Substitutions in a minibinder against a DUF488 family protein

The target is a DUF488 family protein from Halobacteria: MNVALHDTYVAALQHDLVDLPAGTRLVGVVRRPTRWFAGAVDENRPALGPPEDLLDDVKQAEEDLKIAGLCDEEAHNAAWDQVDFADRYREHLGSAPAAAEAVDDLRTALNGGEDVALVCYENTAKKRCHRTILREELE

The starting binder is: GEEEKKEVFEFFEEVLEILKDIVDKMYRLGPDSPAYGKLEALDDQADELAKLVSAYLKSGNYNAEEDKKLKDEHKRIREEFNKQ

A model of the two together, with the target as the first chain:
């Protein structure tokens, strides 16, 4: 389980900046996929993305912080803290039936020996991303 | 070289950000918004730009003229998006 679970972001994936085992299943975990994103993964599970109200709240907080003078990266990470993103996302994973089903599907694949990579937008060297919380849930 | 490749990759990341921003706003506003048609057009334009920048990055043939052309298009799309 632990060595079969991977994560990355779509730009790195598209330009071979991530080293994944051959045959790794690419699972997008975003609620609002772009066409580019959808074409880059094997499947996308929107229920594993943040709920719409959380996305709207964090986006609004980020915009307000940029107006207040924070750079893009700082605004993103401060907005995450400001809206209590991590706890709200964990609550979503624990309470939404479609999210629970998607988590169970991934656990089954991992327990069966499949390599799975969680894919979203953020470069986690710079910006916080819900995929790190999801990874914790699946380990 | 390697430095030019890194700079083009970082630019590719910026192009994917405008795609994400456009699609996020389309979801937030919904198809009944007066802005939706313009956002769809910008989504098409940004998607095409992403394809061009990805091909440029993979080509390994970097030059200032092409850099400027692609960055000018990104700037135009971002400015139009900011009006929405």
């Amino acid at each position: 389980m632990n060595v079969a679970l991977h994560d990355t972001y779509v730009a790195a994936l598209q330009h071979d900046l991530v080293d994944l085992p051959a045959g790794t299943r690419l699972v997008g975990v975003v609620r609002r996929p772009t066409r580019w994103f959808a074409g880059a993964v094997d499947e996308n599970r929107p229920a594993l993305g943040p709920p719409e109200d959380l996305l709207d709240d964090v986006k609004q907080a980020e915009e307000d912080l940029k107006i207040a003078g924070l750079c893009d990266e700082e605004a993103h990470n401060a907005a995450w803290d400001q809206v209590d993103f991590a706890d709200r996302y964990r609550e979503h994973l624990g309470s939404a039936p479609a999210a629970a089903e998607a988590v169970d599907d991934l656990r089954t694949a991992l327990n069966g020996g499949e390599d799975v990579a969680l894919v979203c937008y953020e470069n986690t060297a710079k910006k916080r991303c819900h995929r790190t919380i999801l990874r914790e849930e699946l380990e | 070289g390697e430095e030019e490749k890194k700079e083009v990759f970082e630019f590719f990341e910026e192009v994917l950000e405008i795609l994400k921003d456009i699609v996020d706003k389309m979801y937030r506003l919904g198809p009944d918004s007066p802005a939706y048609g313009k956002l769809e057009a910008l989504d098409d334009q940004a998607d095409e730009l992403a394809k061009l920048v990805s091909a440029y990055l993979k080509s390994g043939n970097y030059n200032a003229e092409e850099d400027k052309k692609l960055k000018d298009e990104h700037k135009r799309i971002r400015e139009e998006f900011n009006k929405q």

All structures and effects on binding described here come from a prediction model, not from laboratory measurement.

How does L19A+D47E+R78K compare with the starting binder? It comes out ahead in the prediction and becomes the current lead. On the binder's second helix, Asp47 only rested against the target's Arg35, whereas the longer Glu47 lies against both Arg35 and Trp36 and hydrogen-bonds to their backbone. That reach is the likeliest source of the gain, though it is not tested alone. Ala19, like the leucine before it, only grazes the target, and position 78 makes no lasting contact.

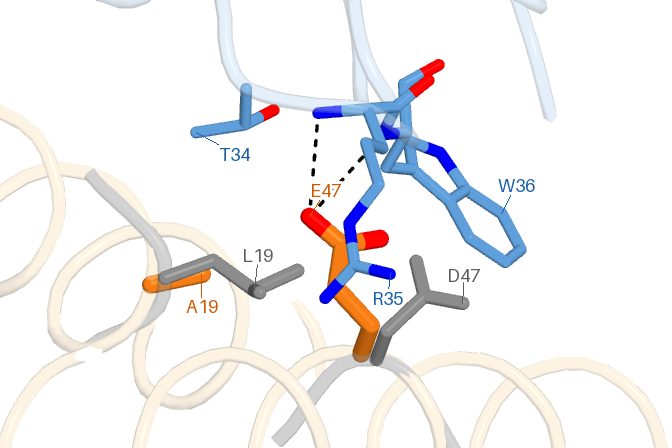
D47E and L19A beside the target's Thr34, Arg35 and Trp36, with old side chains gray, new ones orange and target residues blue. These views use one predicted model apiece and draw its polar contacts as dashes; the discussion ignores those that don't recur across predictions.

What does E17P+A19V+E47G do to the current lead? The predicted effect is strongly negative. Gly47 has no side chain to bond with the backbone of the target's Arg35 and Trp36. Pro17 gives up a salt bridge to the target's Lys127 and may also distort the binder's first helix. Val19 settles against the target's Thr34, evidently too little to compensate.

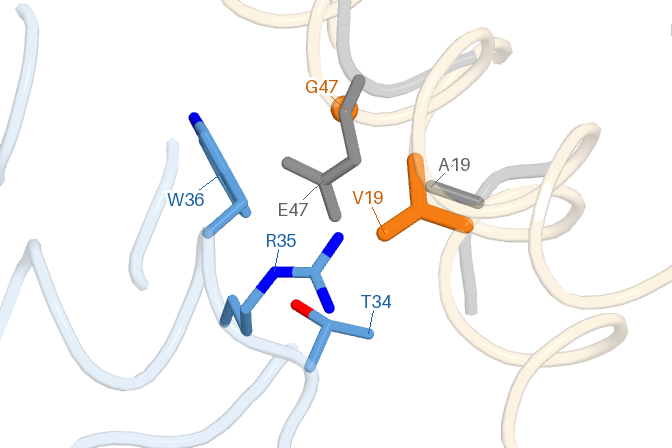
E47G and A19V with the target's Thr34, Arg35 and Trp36.

How does F9W+D24E+S54E fare? It is predicted to bind worse. Phe9 fitted among the target's Ala11, Ala12, His15 and Leu17; the bulkier Trp9 leaves His15 and Leu17 for Tyr9 and a hydrogen bond to the Ala11 backbone. Glu54 bonds to the target's Gln14 and Trp36 in place of His15, and the binder's Phe12 also loses His15. Uncovering that histidine may cost more than Glu24 earns from a new salt bridge to the target's Lys59.

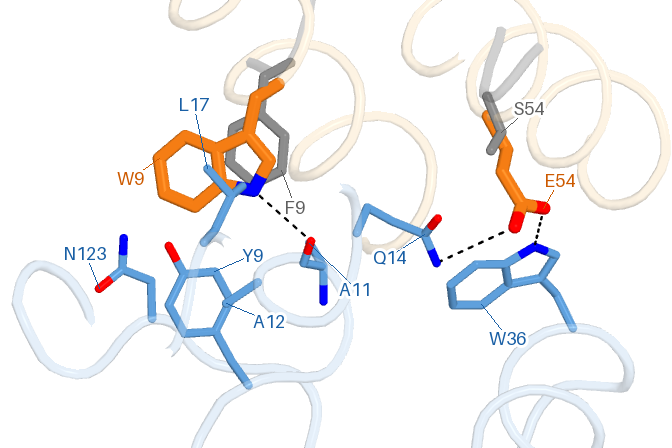
F9W and S54E with target residues including Tyr9, Ala11, Ala12, Gln14, Leu17 and Trp36.

What happens with G1S+D21E+K51E? This mutant falls behind in the prediction. Position 1 stays out of contact, and Glu21 preserves the aspartate's salt bridge to the target's Lys59. The clearest local change is at 51, where lysine lay along the target's Trp36 and glutamate hardly reaches it. Lysine's long hydrocarbon stem probably suits the ring better, though the binder's Glu13 and Glu17 lose polar contacts too.

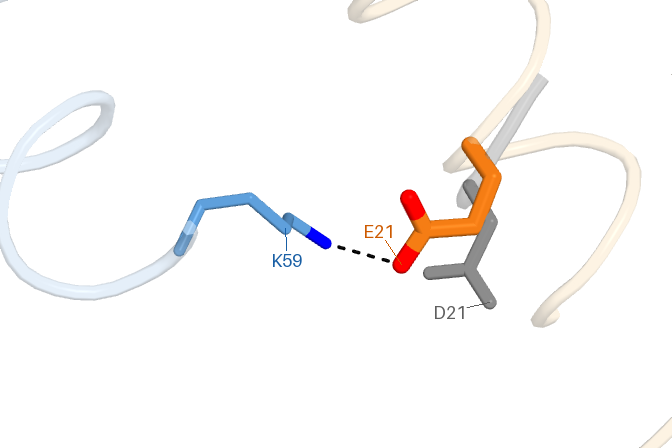
D21E with the target's Lys59.

Where does S54D+K58R stand? It is expected to be a stronger binder and takes over as the current lead. Asp54 keeps serine's hydrogen bond to the target's His15 and its contact with Trp36. Arg58 leans on His15 as lysine did, and adds a hydrogen bond to the target's Gln14 backbone. Farther away, the binder's Glu13 gains a bond to the target's Asn123, and Lys78 pairs with the target's Asp72. The gain may be spread across these changes.

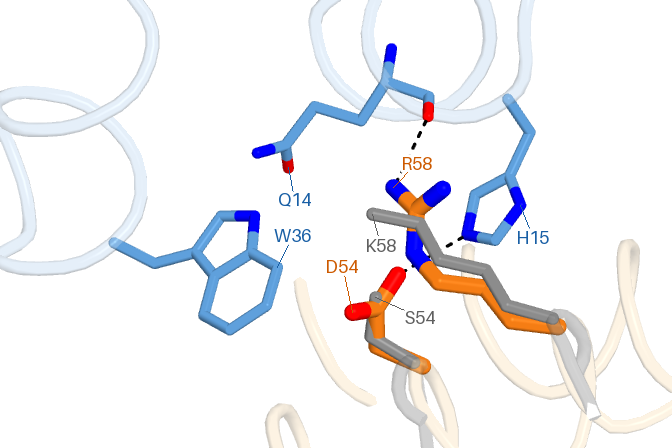
S54D and K58R with the target's Gln14, His15 and Trp36.

What is the effect of F12M+L16F, on the first helix? The mutant is inferior by the score. Phe12 spanned the target's Ala11, His15 and Trp36, but the slimmer Met12 misses Trp36. Phe16 keeps leucine's contacts with Ala11 and Trp36 and adds the target's Val10. Moving the ring one turn along the helix seems a poor trade, although either substitution could be responsible.

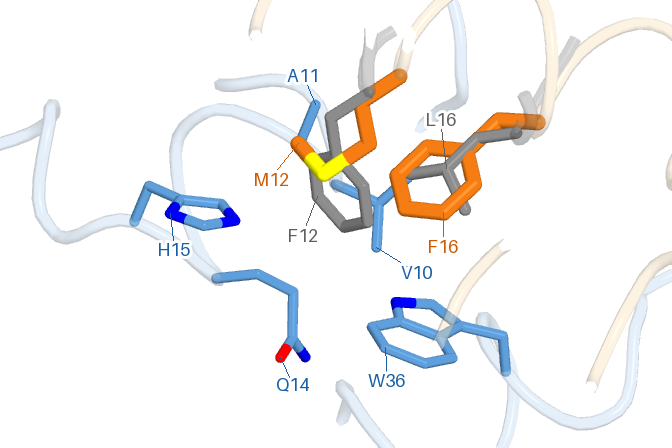
L16F and F12M with the target's Val10, Ala11, Gln14, His15 and Trp36.

How does I18L+A19L+D54S compare? It finishes about level in the prediction, so the current lead stays. Position 18 remains off the interface, Leu19 rests on the target's Thr34, and Ser54 meets the target's His15 and Trp36 just as aspartate does. This suggests that either small polar residue serves at 54, and that Ala19 and Asp54 may have contributed little to the earlier gains.

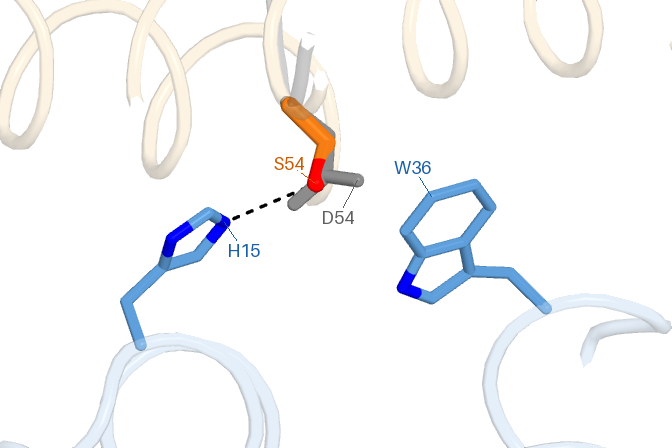
D54S with the target's His15 and Trp36.

What follows from E10D+K38E+E47D? Predicted binding is far worse. Asp10 loses the salt bridge that glutamate made with the target's Lys126. Asp47 still bonds to the target's Trp36 backbone, but no longer to that of Arg35, and it stops lying against Trp36. Position 38 is out of contact either way. Both shortened acids keep their charge, which suggests that reach matters here.

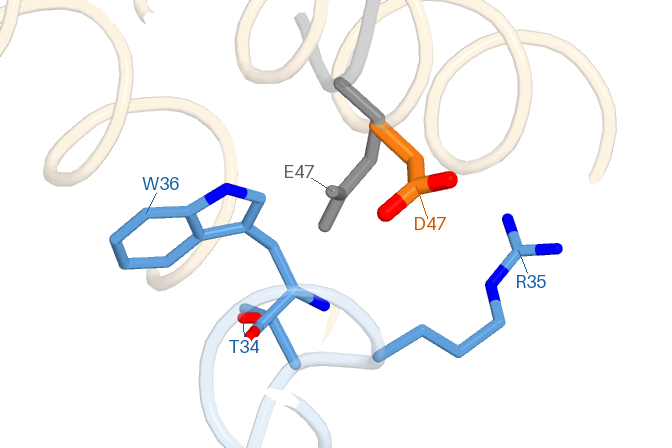
E47D with the target's Thr34, Arg35 and Trp36.

How does the binder respond to F12L+A19H+R28N? It comes out far behind in the prediction. Leu12 touches only the target's His15, giving up Ala11 and Trp36. The short, neutral Asn28 hydrogen-bonds to the target's Asp56 but forfeits arginine's salt bridge to Glu63. His19 presses on the target's Thr34, and the binder's Glu47 trades its backbone bonds for a salt bridge to the target's Arg35. With so much disturbed, no single cause can be assigned.

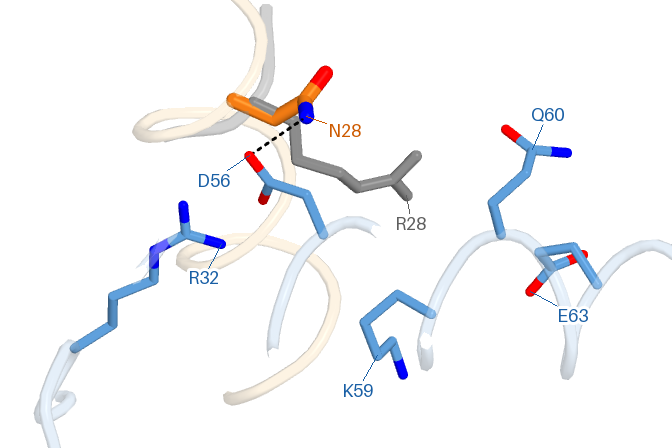
R28N with the target's Arg32, Asp56, Lys59, Gln60 and Glu63.

What about A19D+E47S? It is expected to be a much weaker binder. Ser47 only brushes the target's Arg35, apparently too short for the backbone bonds that glutamate makes. Asp19 contacts the target's Thr34, but places a charge where alanine and leucine were tolerated. The result again points to Glu47, without clearing Asp19.

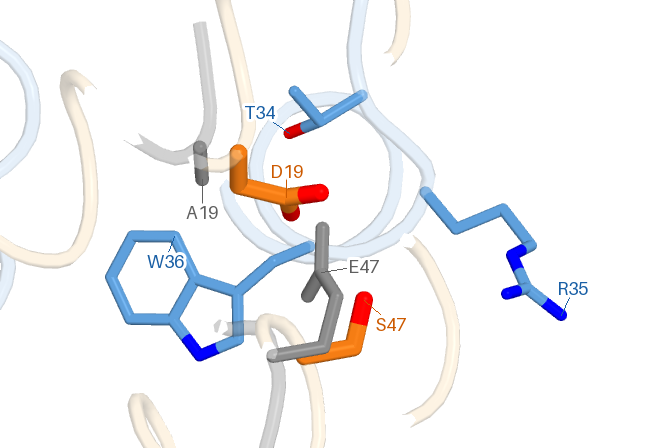
E47S and A19D with the target's Thr34, Arg35 and Trp36.

How does Y27E+D54S+R58K turn out? The predicted effect is negative. Lys58 still touches the target's His15 but lacks arginine's bond to the Gln14 backbone. Glu27 lies against the target's Arg32 as tyrosine did, without forming a salt bridge. Since Ser54 keeps its contacts and appeared harmless before, the missing bond at 58 or the missing ring at 27 is the more plausible cause.

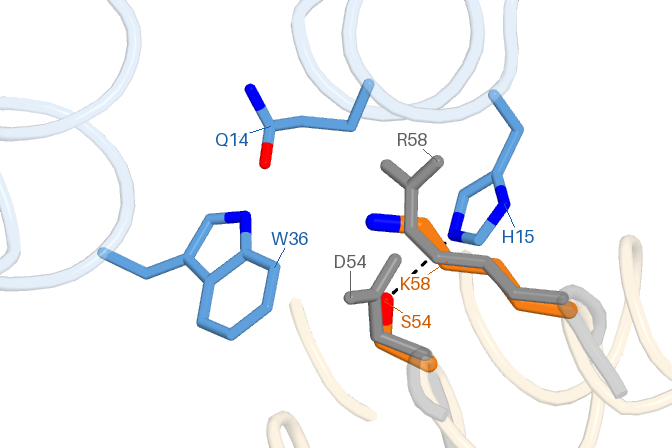
D54S and R58K with the target's Gln14, His15 and Trp36.

What does L16T+D54N bring? The mutant is predicted to bind much worse. The smaller, more polar Thr16 holds on to the target's Trp36 but loses Ala11. Asn54 keeps the hydrogen bond to the target's His15 yet leaves Trp36, as does the binder's Lys51. Thinner packing around Ala11 and Trp36 is a reasonable explanation; lost charge at 54 is less convincing, because neutral serine was tolerated.

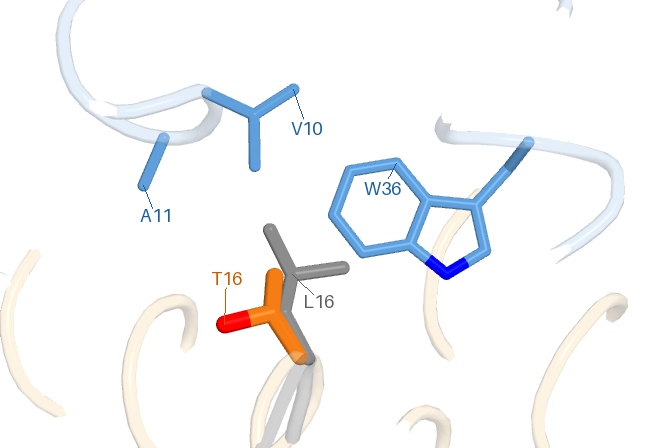
L16T with the target's Val10, Ala11 and Trp36.

What is the result of E17K+D43P? Predicted binding is essentially unchanged, and the current lead is retained. Lys17 replaces glutamate's salt bridge to the target's Lys127 with one to Glu122, while sitting near the like charges of the target's Lys59 and Lys127. Pro43 drops aspartate's salt bridge to the target's Arg35. Either the original pairings are dispensable or gains and losses cancel.

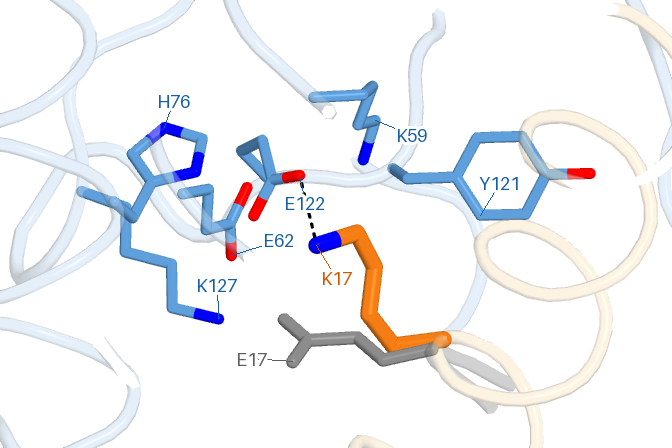
E17K with target residues including Lys59, Glu122 and Lys127.

How does L16F+L57H perform? It is expected to be a weaker binder. Phe16 again reaches the target's Val10 and keeps Trp36, but this time loses Ala11. His57 adds a hydrogen bond to the target's His15, which leucine simply touched, while the binder's Arg58 comes away from that histidine. Both mutants carrying Phe16 fall behind, hinting that leucine fits better, though each has another substitution.

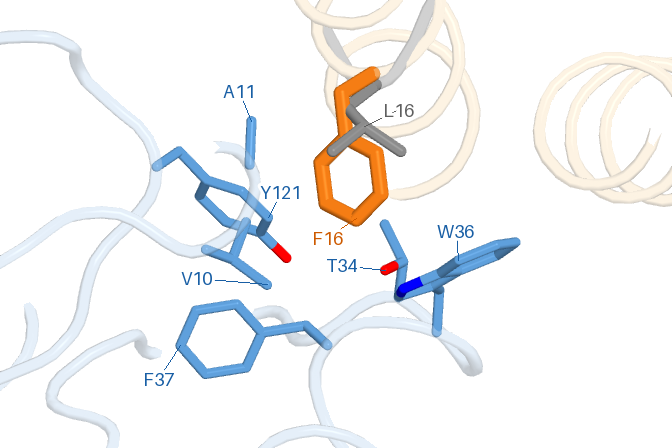
L16F with target residues including Val10, Ala11 and Trp36.

What does F12N+K20E change? The mutant is far inferior by the score. The small, polar Asn12 scarcely meets the target's His15 and abandons Ala11 and Trp36. Position 20 lies between opposite charges on the target: lysine paired with Glu122 while close to Lys59, and glutamate does the reverse, still touching Tyr121. That looks like a roughly even exchange, making the loss of Phe12 the stronger suspect.

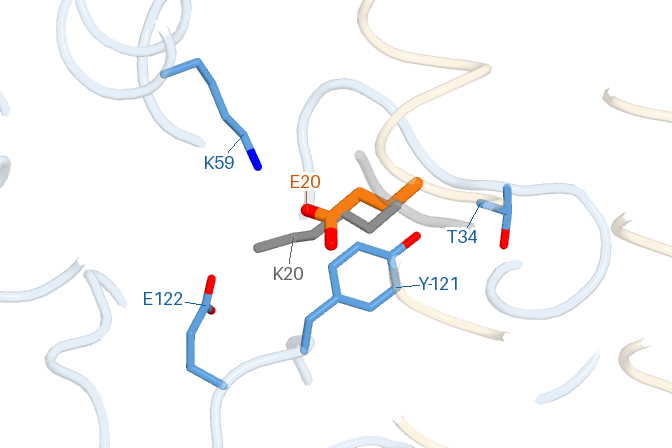
K20E with the target's Thr34, Lys59, Tyr121 and Glu122.

Where does E13V+A50K land? It is behind in the prediction. Glu13 hydrogen-bonded to the target's Tyr9 and Asn123 and formed a salt bridge with Lys126; the nonpolar Val13 can do none of this. Lys50 contacts the target's Trp36 as alanine did, but its bulk may crowd the site, since the binder's Phe12 loses Trp36 and Glu47 loses its bond to the Arg35 backbone.

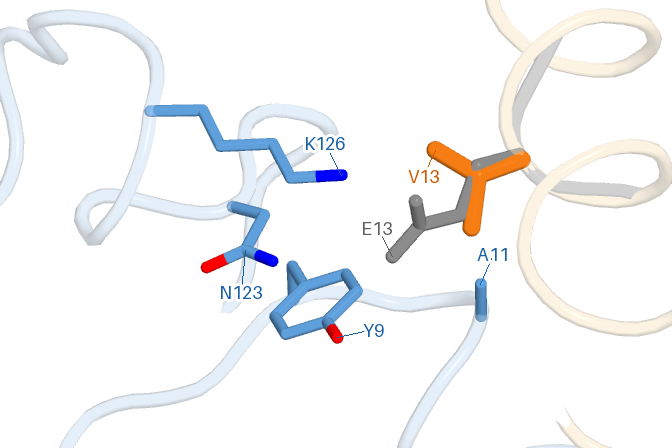
E13V with the target's Tyr9, Ala11, Asn123 and Lys126.

The best design overall is the fifth mutant, which carries L19A+D47E+S54D+K58R+R78K relative to the start and has a confidently predicted interface: GEEEKKEVFEFFEEVLEIAKDIVDKMYRLGPDSPAYGKLEALDDQAEELAKLVDAYLRSGNYNAEEDKKLKDEHKRIKEEFNKQ

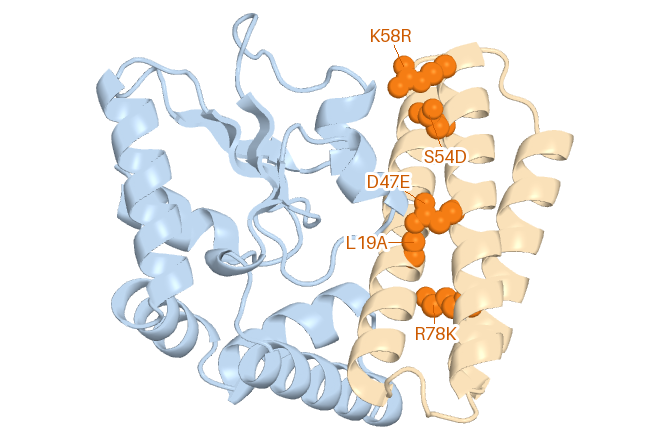
The final complex, with the target pale blue, the binder pale orange and the side chains that differ from the start as orange spheres.

The predictions favor a binder that covers the target's Ala11, His15 and Trp36 with Phe9, Phe12 and Leu16 from its first helix, and Ala50, Lys51 and Leu57 from its second. They favor glutamate at 47, long enough to reach the backbone of the target's Arg35 and Trp36, aspartate or serine at 54 to bond with His15, and arginine at 58 for the Gln14 backbone. Around this core, the preferred design keeps Glu10 and Glu13 near the target's Lys126, Tyr27 against its Arg32 and Arg28 paired with its Glu63.

The predictions disfavor shortening residue 47, replacing the ring at 12, enlarging the side chains at 9 or 16, making 16 small and polar, and removing the acid at 13. There appears to be more freedom at 17, 18 and 43, and between alanine and leucine at 19. Because every mutant combines substitutions, these preferences are inferences, firmest at 12 and 47, where several different replacements point the same way.